Designing a minibinder for a Flavobacterium OmpA family protein

The site on this OmpA family protein, from an unclassified Flavobacterium, mixes greasy side chains with charged ones and exposed backbone. A binder has to displace water from that surface and compensate the polar groups it buries. Nothing here is measured: all structures and binding effects are computational predictions.

Target sequence: KIIYFDLDKSFIRPDDALELVKIVDVMEQNPTMEIDVRSHTDCRQTAAYNAALSDRRAKSTMAWLISKGIAKNRLTGKGYGESQLVNDCGCEPTNQSNCSEEQHQANRRSEFIITKL

Starting binder, 90 residues: VTDEELLRVNRRVRRLLASMGRPQPTVDYPPGADDGENPGAEPPIPPGDYEREYRELIRILRRMRRRTRSPRRRRVIRVLIQILRIMFRQ

The two are predicted to dock like this:
């Protein structure tokens, strides 16, 4: 399962916590590994709203990992709002969001980039 | 084993995990080679092909590990194998 968020929510759901345990496992097996958390929204709110929401999502994800024993200095992260969609489901220039809820859900995600091994 | 070969395999690992909906801990290798502006350009792998791609990637990575003497590249290969094994289970 991928780490997804309900529309307009930033807390970690229990099913998502099960997938985050796998990230903890990888980091525990590699003690020098550092990870950048990149969180995203779909396009269906303002850019300012989505930037703030995605930043809260990144922070919640990092806080969860820290609560499981990952050192804070091994983590960075930020929100990207709607700037890096994985599909053609953008809302600009004018209401081009004819996509399904599943297609929008794909954009409401967090990515985990290993920046140091 | 070249940095380009390893980059291609790293991209295939990312594509498989993304297609399966698994967390994608992605190795930035070579450092700064992240092409991350358009991740949706590649079609997803069909669900019927997941296990085949996984097994092939493991085989390729093990072969690359035997062929390389670079400690840095060997570590990247080891981490990619660990990521696949941990993330593919479920």
């Amino acid at each position: 399962k991928i780490i997804y968020f309900d529309l307009d929510k930033s807390f970690i759901r229990p099913d998502d916590a099960l997938e985050l345990v796998k990230i903890v496992d990888v980091m525990e097996q590699n003690p020098t590994m550092e990870i950048d958390v990149r969180s995203h929204t779909d396009c269906r709110q303002t850019a300012a709203y989505n930037a703030a929401l995605s930043d809260r999502r990144a922070k919640s994800t990092m806080a969860w990992l820290i609560s499981k024993g990952i050192a804070k200095n091994r983590l960075t992260g930020k929100g990207y709002g709607e700037s890096q969609l994985v599909n053609d489901c953008g809302c600009e220039p004018t209401n081009q969001s004819n996509c399904s809820e599943e297609q929008h859900q794909a954009n409401r995600r967090s990515e985990f980039i290993i920046t140091k091994l | 084993v070249t940095d380009e070969e390893l980059l291609r395999v790293n991209r295939r690992v990312r594509r498989l995990l993304a297609s399966m909906g698994r967390p994608q801990p992605t190795v930035d290798y070579p450092p700064g080679a992240d092409d991350g502006e358009n991740p949706g350009a590649e079609p997803p792998i069909p669900p019927g092909d997941y296990e085949r791609e996984y097994r092939e990637l493991i085989r390729i990575l093990r072969r690359m590990r035997r062929r390389t003497r670079s400690p840095r590249r060997r570590r990247v290969i080891r981490v990619l194998i660990q990521i696949l094994r941990i993330m593919f289970r479920q």

Each mutant is built on, and compared with, the best design so far, called the template.

1. Binder Thr26, in a strand, makes backbone hydrogen bonds with target Phe112 and Ile114, while its neighbour Val27 grazes target Ile114 and Leu117. Might T26L/V27Y be expected to bind more poorly? Yes, poorer binding is predicted, and the template stays. No reliable pose emerges. Both changes remove β-branched residues, which favor strands, so the backbone pairing may suffer, though neither change is tested alone.

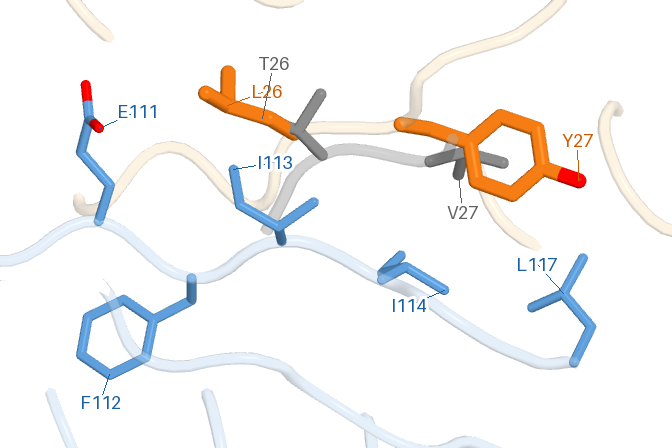
T26L/V27Y near target Phe112, Ile114 and Leu117, with old side chains gray, new ones orange and target residues blue. Throughout, dashed lines are the polar contacts of just the one model drawn; the discussion ignores those that don't recur across predictions.

2. Binder Gly40 lies in a loop with no lasting target contact. How would G40T change predicted engagement? It leaves engagement about the same and is not kept. Threonine only brushes target Val86, probably burying too little surface to matter.

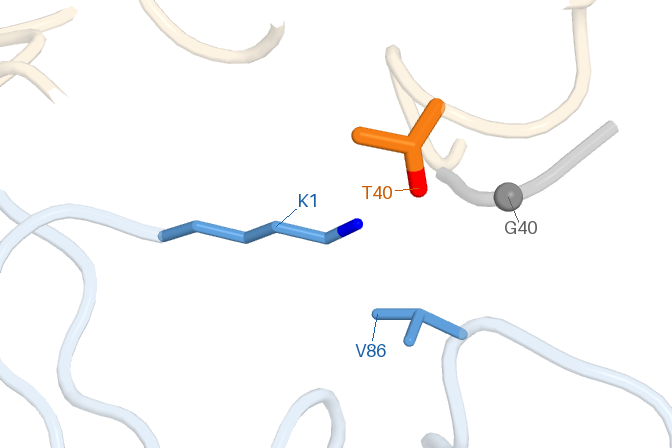
G40T near target Lys1 and Val86, with the old binder laid onto the new pose.

3. Binder loop residue Arg22 sits near the like charge of target Lys22, and Arg75, in the third helix, rests against target Leu117. What binding outcome is predicted for R22E/R75A? Binding is impaired, and the mutant is dropped. It has no dependable pose. Any relief of repulsion may be outweighed by lost packing on Leu117, or by putting a glutamate near target Glu19.

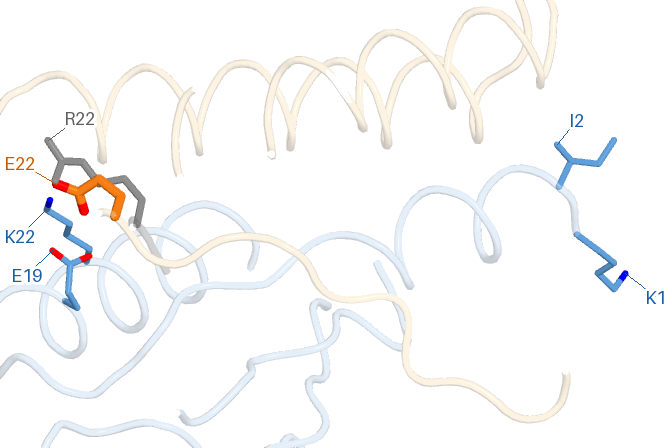
R22E near target Glu19 and Lys22.

4. Binder Thr26 pairs with the backbone of target Phe112 and Ile114, and loop residue Asp28 with that of Ile114. With T26I/D28K, is the binder predicted to become less sticky? No, it should be far stickier, and this becomes the template. Ile26 keeps the backbone bonds, and both new side chains pack on target Ile113, although position 28 loses its hydrogen bond. Binder Asn38 also settles against target Val86. Isoleucine and the hydrocarbon stem of lysine plausibly cover Ile113 better than the short polar residues they replace.

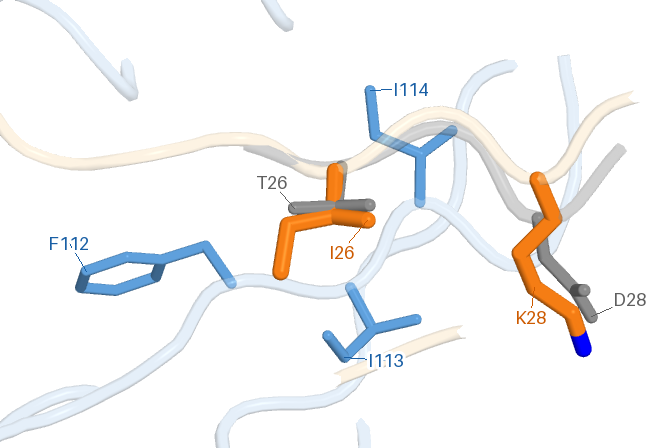
T26I/D28K beside target Phe112, Ile113 and Ile114.

5. Binder Asn38, in a loop, lies against target Val86 and hydrogen-bonds to its backbone. Might N38P be expected to bind more poorly? No, binding should be similar, and the template stands. Proline makes no steady contact, and a salt bridge from binder Arg22 to target Glu19 also disappears. These interactions seem dispensable, perhaps because water readily replaces them.

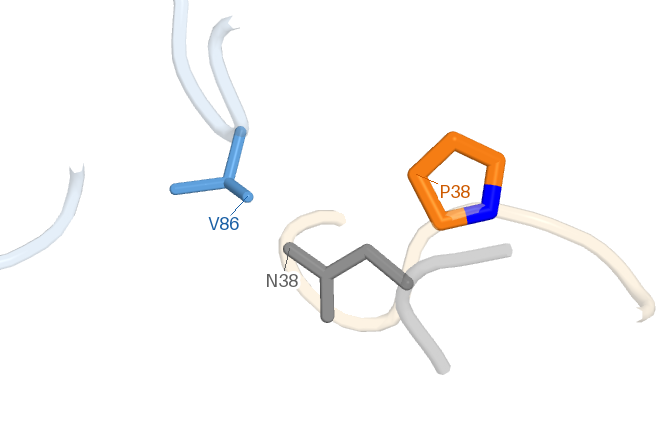
N38P beside target Val86.

6. Binder loop residue Gly21 forms backbone hydrogen bonds with target Lys1 and Ile2, while Ile26 pairs with the target strand and covers Ile113. How would G21L/I26T alter modelled engagement? It weakens engagement greatly and is discarded. No convincing pose is found. Returning to threonine presumably gives up the packing on Ile113, but Leu21 may contribute too.

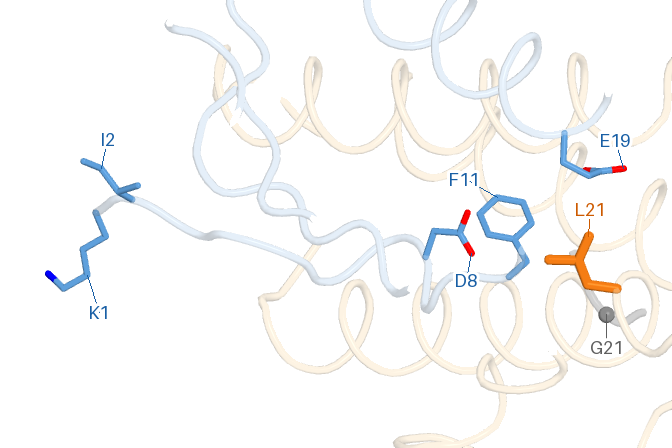
G21L near target Lys1, Ile2 and Glu19.

7. In the same binder loop, Pro23 nestles against target Glu19, Ile23 and Phe112, and Gln24 skims Phe112. What is the expected binding outcome of P23K/Q24R? Binding is heavily impaired, so neither change is kept. The complex cannot be modelled with confidence. Losing proline may loosen the loop and uncover a greasy patch, and the added positive charges could be unwelcome near target Lys1 and Arg109.

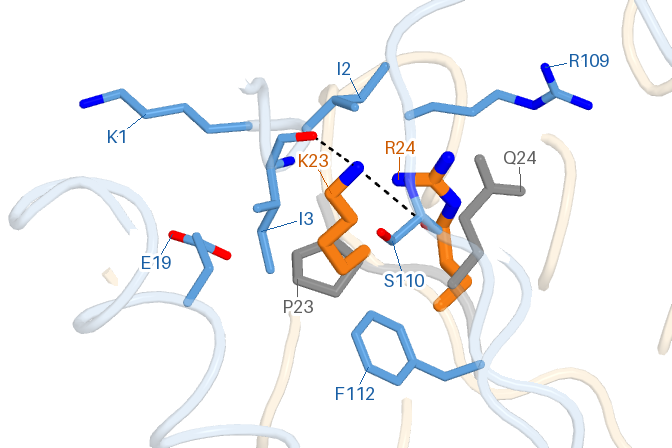
P23K/Q24R near target Lys1, Glu19, Arg109 and Phe112.

8. Binder Pro23 contacts target Glu19, Ile23 and Phe112, and Asn38 holds target Val86. Does P23E/N38Q make the binder less sticky in the model? Yes, less sticky, and the template stays. Glu23 still touches Phe112 but shifts to target Lys1, Ile2 and Ile3, hydrogen-bonding to the Ile3 backbone, while Gln38 lets go of Val86. Since mutant 5 loses Val86 harmlessly, the likelier cost is the missing proline and its packing on target Ile23.

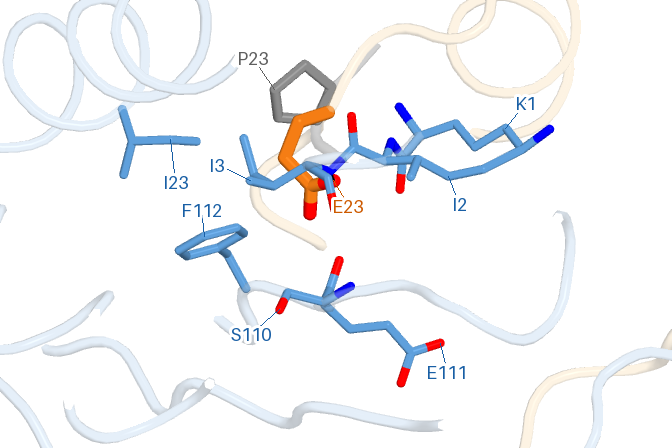
P23E among target Lys1, Ile2, Ile3 and Phe112.

9. Binder Ile86, in the third helix, leans on target Lys22, Asp25 and Val26, while Asn38 contacts target Val86. Might N38Q/I86A be expected to bind more poorly? Yes, weaker binding is predicted, and the pair is dropped. Gln38 has no stable contact, and Ala86 scarcely reaches Lys22 and Val26, although binder Gln82 gains packing on target Gln29. Alanine is probably too small to fill the space against the target helix.

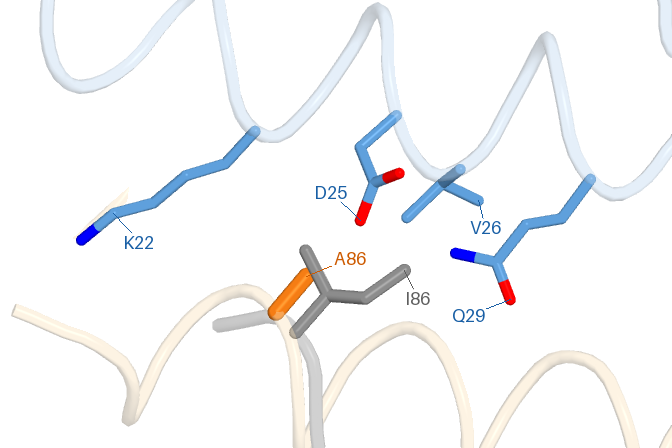
I86A facing target Lys22, Asp25, Val26 and Gln29.

10. Binder Gly21 bonds through its backbone to target Lys1 and Ile2. How would G21R affect predicted engagement? Engagement is essentially unchanged, and the template keeps glycine. Arginine gives up those bonds and only grazes target Gln105. Apparently neither glycine nor its hydrogen bonds are essential here.

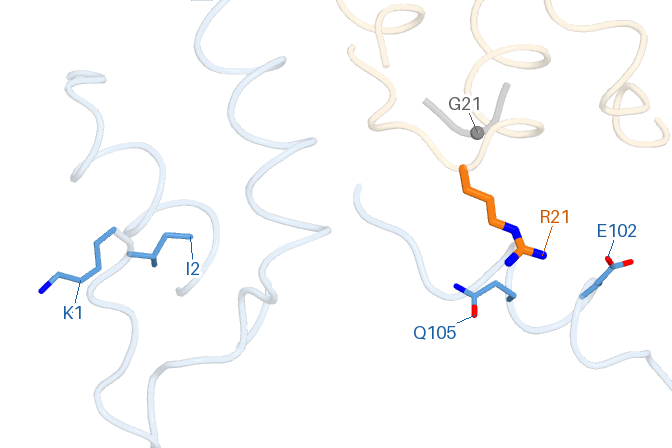
G21R with target Lys1, Ile2, Glu102 and Gln105.

11. Binder Gly21 pairs with target Lys1 and Ile2, and Gln82, in the third helix, hydrogen-bonds to target Asn30. How is G21E/Q82F predicted to fare? Binding is severely impaired, and the mutant is set aside. No trustworthy pose results. Phenylalanine cannot reproduce the bond to Asn30, which makes it a suspect, but tolerance of arginine at position 21 does not clear glutamate.

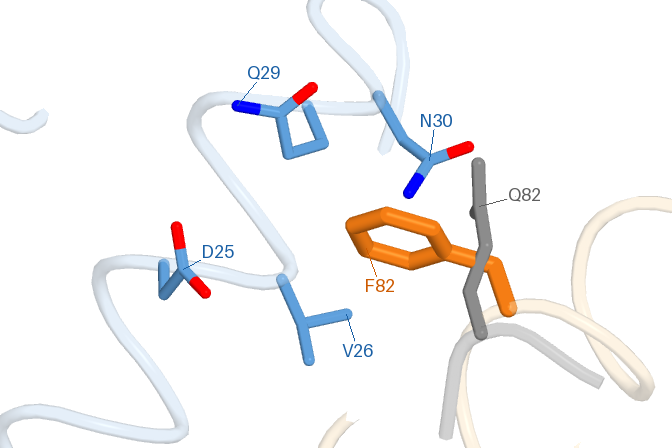
Q82F near target Asp25, Val26, Gln29 and Asn30.

12. Binder Val79, also in the third helix, packs against target Leu117, and Gly21 meets target Lys1 and Ile2. With G21M/V79Y, should the binder become less sticky? Yes, it is predicted to be much less sticky, and the template remains. Its placement on the target is uncertain. Tyrosine may be too bulky beside Leu117, though an effect of Met21 cannot be excluded.

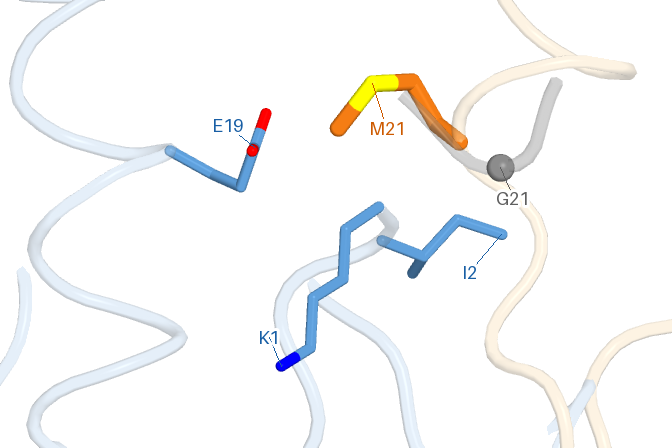
G21M near target Lys1, Ile2 and Glu19, with the mutant laid onto the earlier design's pose.

13. Binder Ile26 pairs with the target strand and covers Ile113, while Val79 touches target Leu117. Might I26G/V79T be expected to bind more poorly? Yes, far poorer binding is expected, and both changes are rejected. No credible pose is obtained. Glycine removes a side chain and tends to destabilise strands, while threonine brings a hydroxyl to a greasy contact, so either could be responsible.

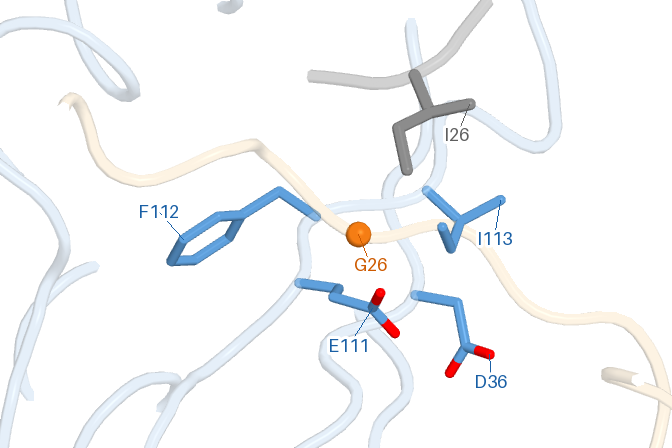
I26G near target Glu111, Phe112 and Ile113, with the mutant laid onto the earlier design's pose.

14. Binder Pro25, in the strand, sits on target Ile23 and Ile114. How would P25A change computed engagement? It strengthens engagement and becomes the template. Alanine only lightly touches target Ile23, Phe112 and Ile114, and binder Met87 loses its packing on Ile23. However, binder Lys28 gains a backbone bond with Ile114, and binder Arg14 forms a salt bridge with target Glu111. Removing proline's rigid ring may let the strand align better.

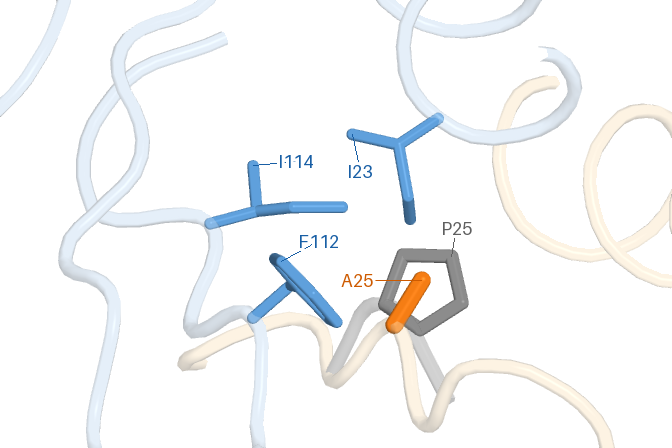
P25A beside target Ile23, Phe112 and Ile114.

15. Binder Ala25 makes only glancing contact with target Ile23, Phe112 and Ile114, while Asn38 holds target Val86. What binding outcome is predicted for A25M/N38P? Binding improves, and both changes enter the template. Met25 packs among target Ile23, Val26, Phe112 and Ile114, whereas Pro38 has no lasting contact. N38P alone makes little difference on an earlier template, so the gain probably comes from flexible methionine filling this hydrophobic hollow.

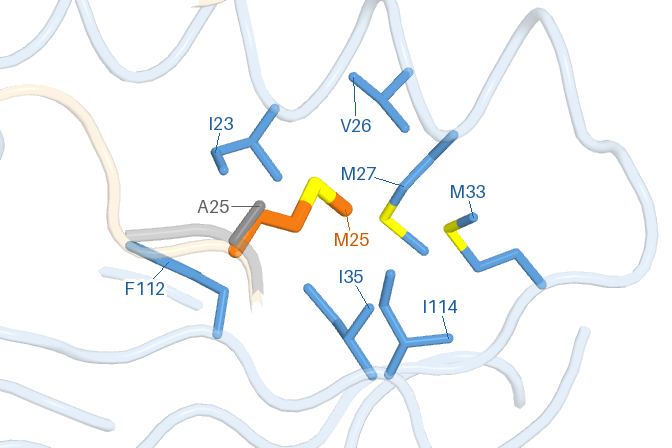
A25M among target Ile23, Val26, Phe112 and Ile114.

16. Binder Gln24 makes a backbone bond with target Phe112, and Met87, in the third helix, lies against target Lys22. Is Q24I/M87F predicted to make the binder less sticky? No, it should be about equally sticky, and the template stays. Ile24 keeps the bond and packs on target Glu111, and Phe87 reaches target Ile23 as well as Lys22. Meanwhile, binder Pro23 leaves Ile23 and binder Arg89 loses its hydrogen bond to Lys22, so gains and losses may cancel.

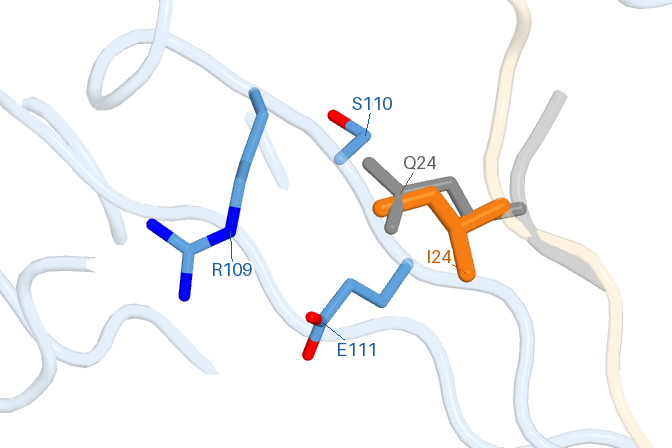
Q24I near target Arg109, Ser110 and Glu111.

The best design is mutant 15, which differs from the start by P25M/T26I/D28K/N38P. It has a confidently modelled interface and is predicted to bind far better than the starting binder.

Final binder: VTDEELLRVNRRVRRLLASMGRPQMIVKYPPGADDGEPPGAEPPIPPGDYEREYRELIRILRRMRRRTRSPRRRRVIRVLIQILRIMFRQ

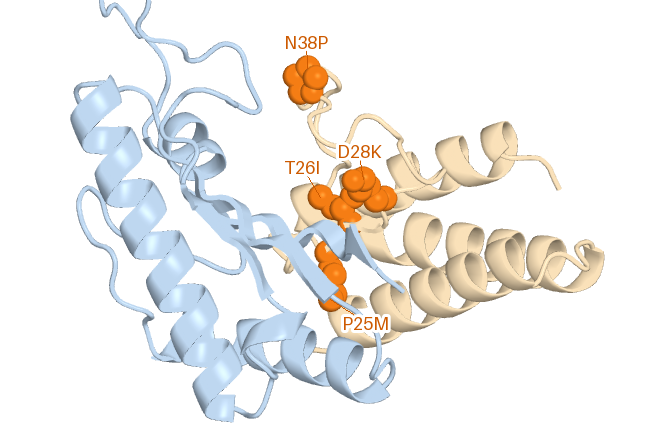
The final complex, with the target pale blue, the binder pale orange and side chains that differ from the start as orange spheres.

The predictions favor a binder that pairs its backbone with target Phe112 and Ile114 and covers the greasy surface on both sides of that strand. On one side, a long, flexible, hydrophobic residue such as methionine at binder position 25 fills the hollow by target Ile23 and Val26. On the other, β-branched Ile26 and the stem of Lys28 cover target Ile113. Proline appears to suit binder loop position 23, but is less suitable at strand position 25.

The binder's third helix supplies the other main contact surface. Here the models favor keeping compact, nonpolar Val79 against target Met33 and Leu117, Ile83 and Ile86 against target Val26, and polar Gln82 facing target Asn30. Salt bridges line the rim, from binder Arg14, Asp35 and Arg89 to target Glu111, Arg38 and Asp25 respectively, though their individual worth is untested. Binder positions 38 and 40 seem permissive.

The predictions argue against charged residues at binder position 23, threonine or glycine at 26, tyrosine or threonine at 79, phenylalanine at 82, and trimming 75 or 86 to alanine. Most of these warnings come from paired changes, so they point to likely causes without isolating them.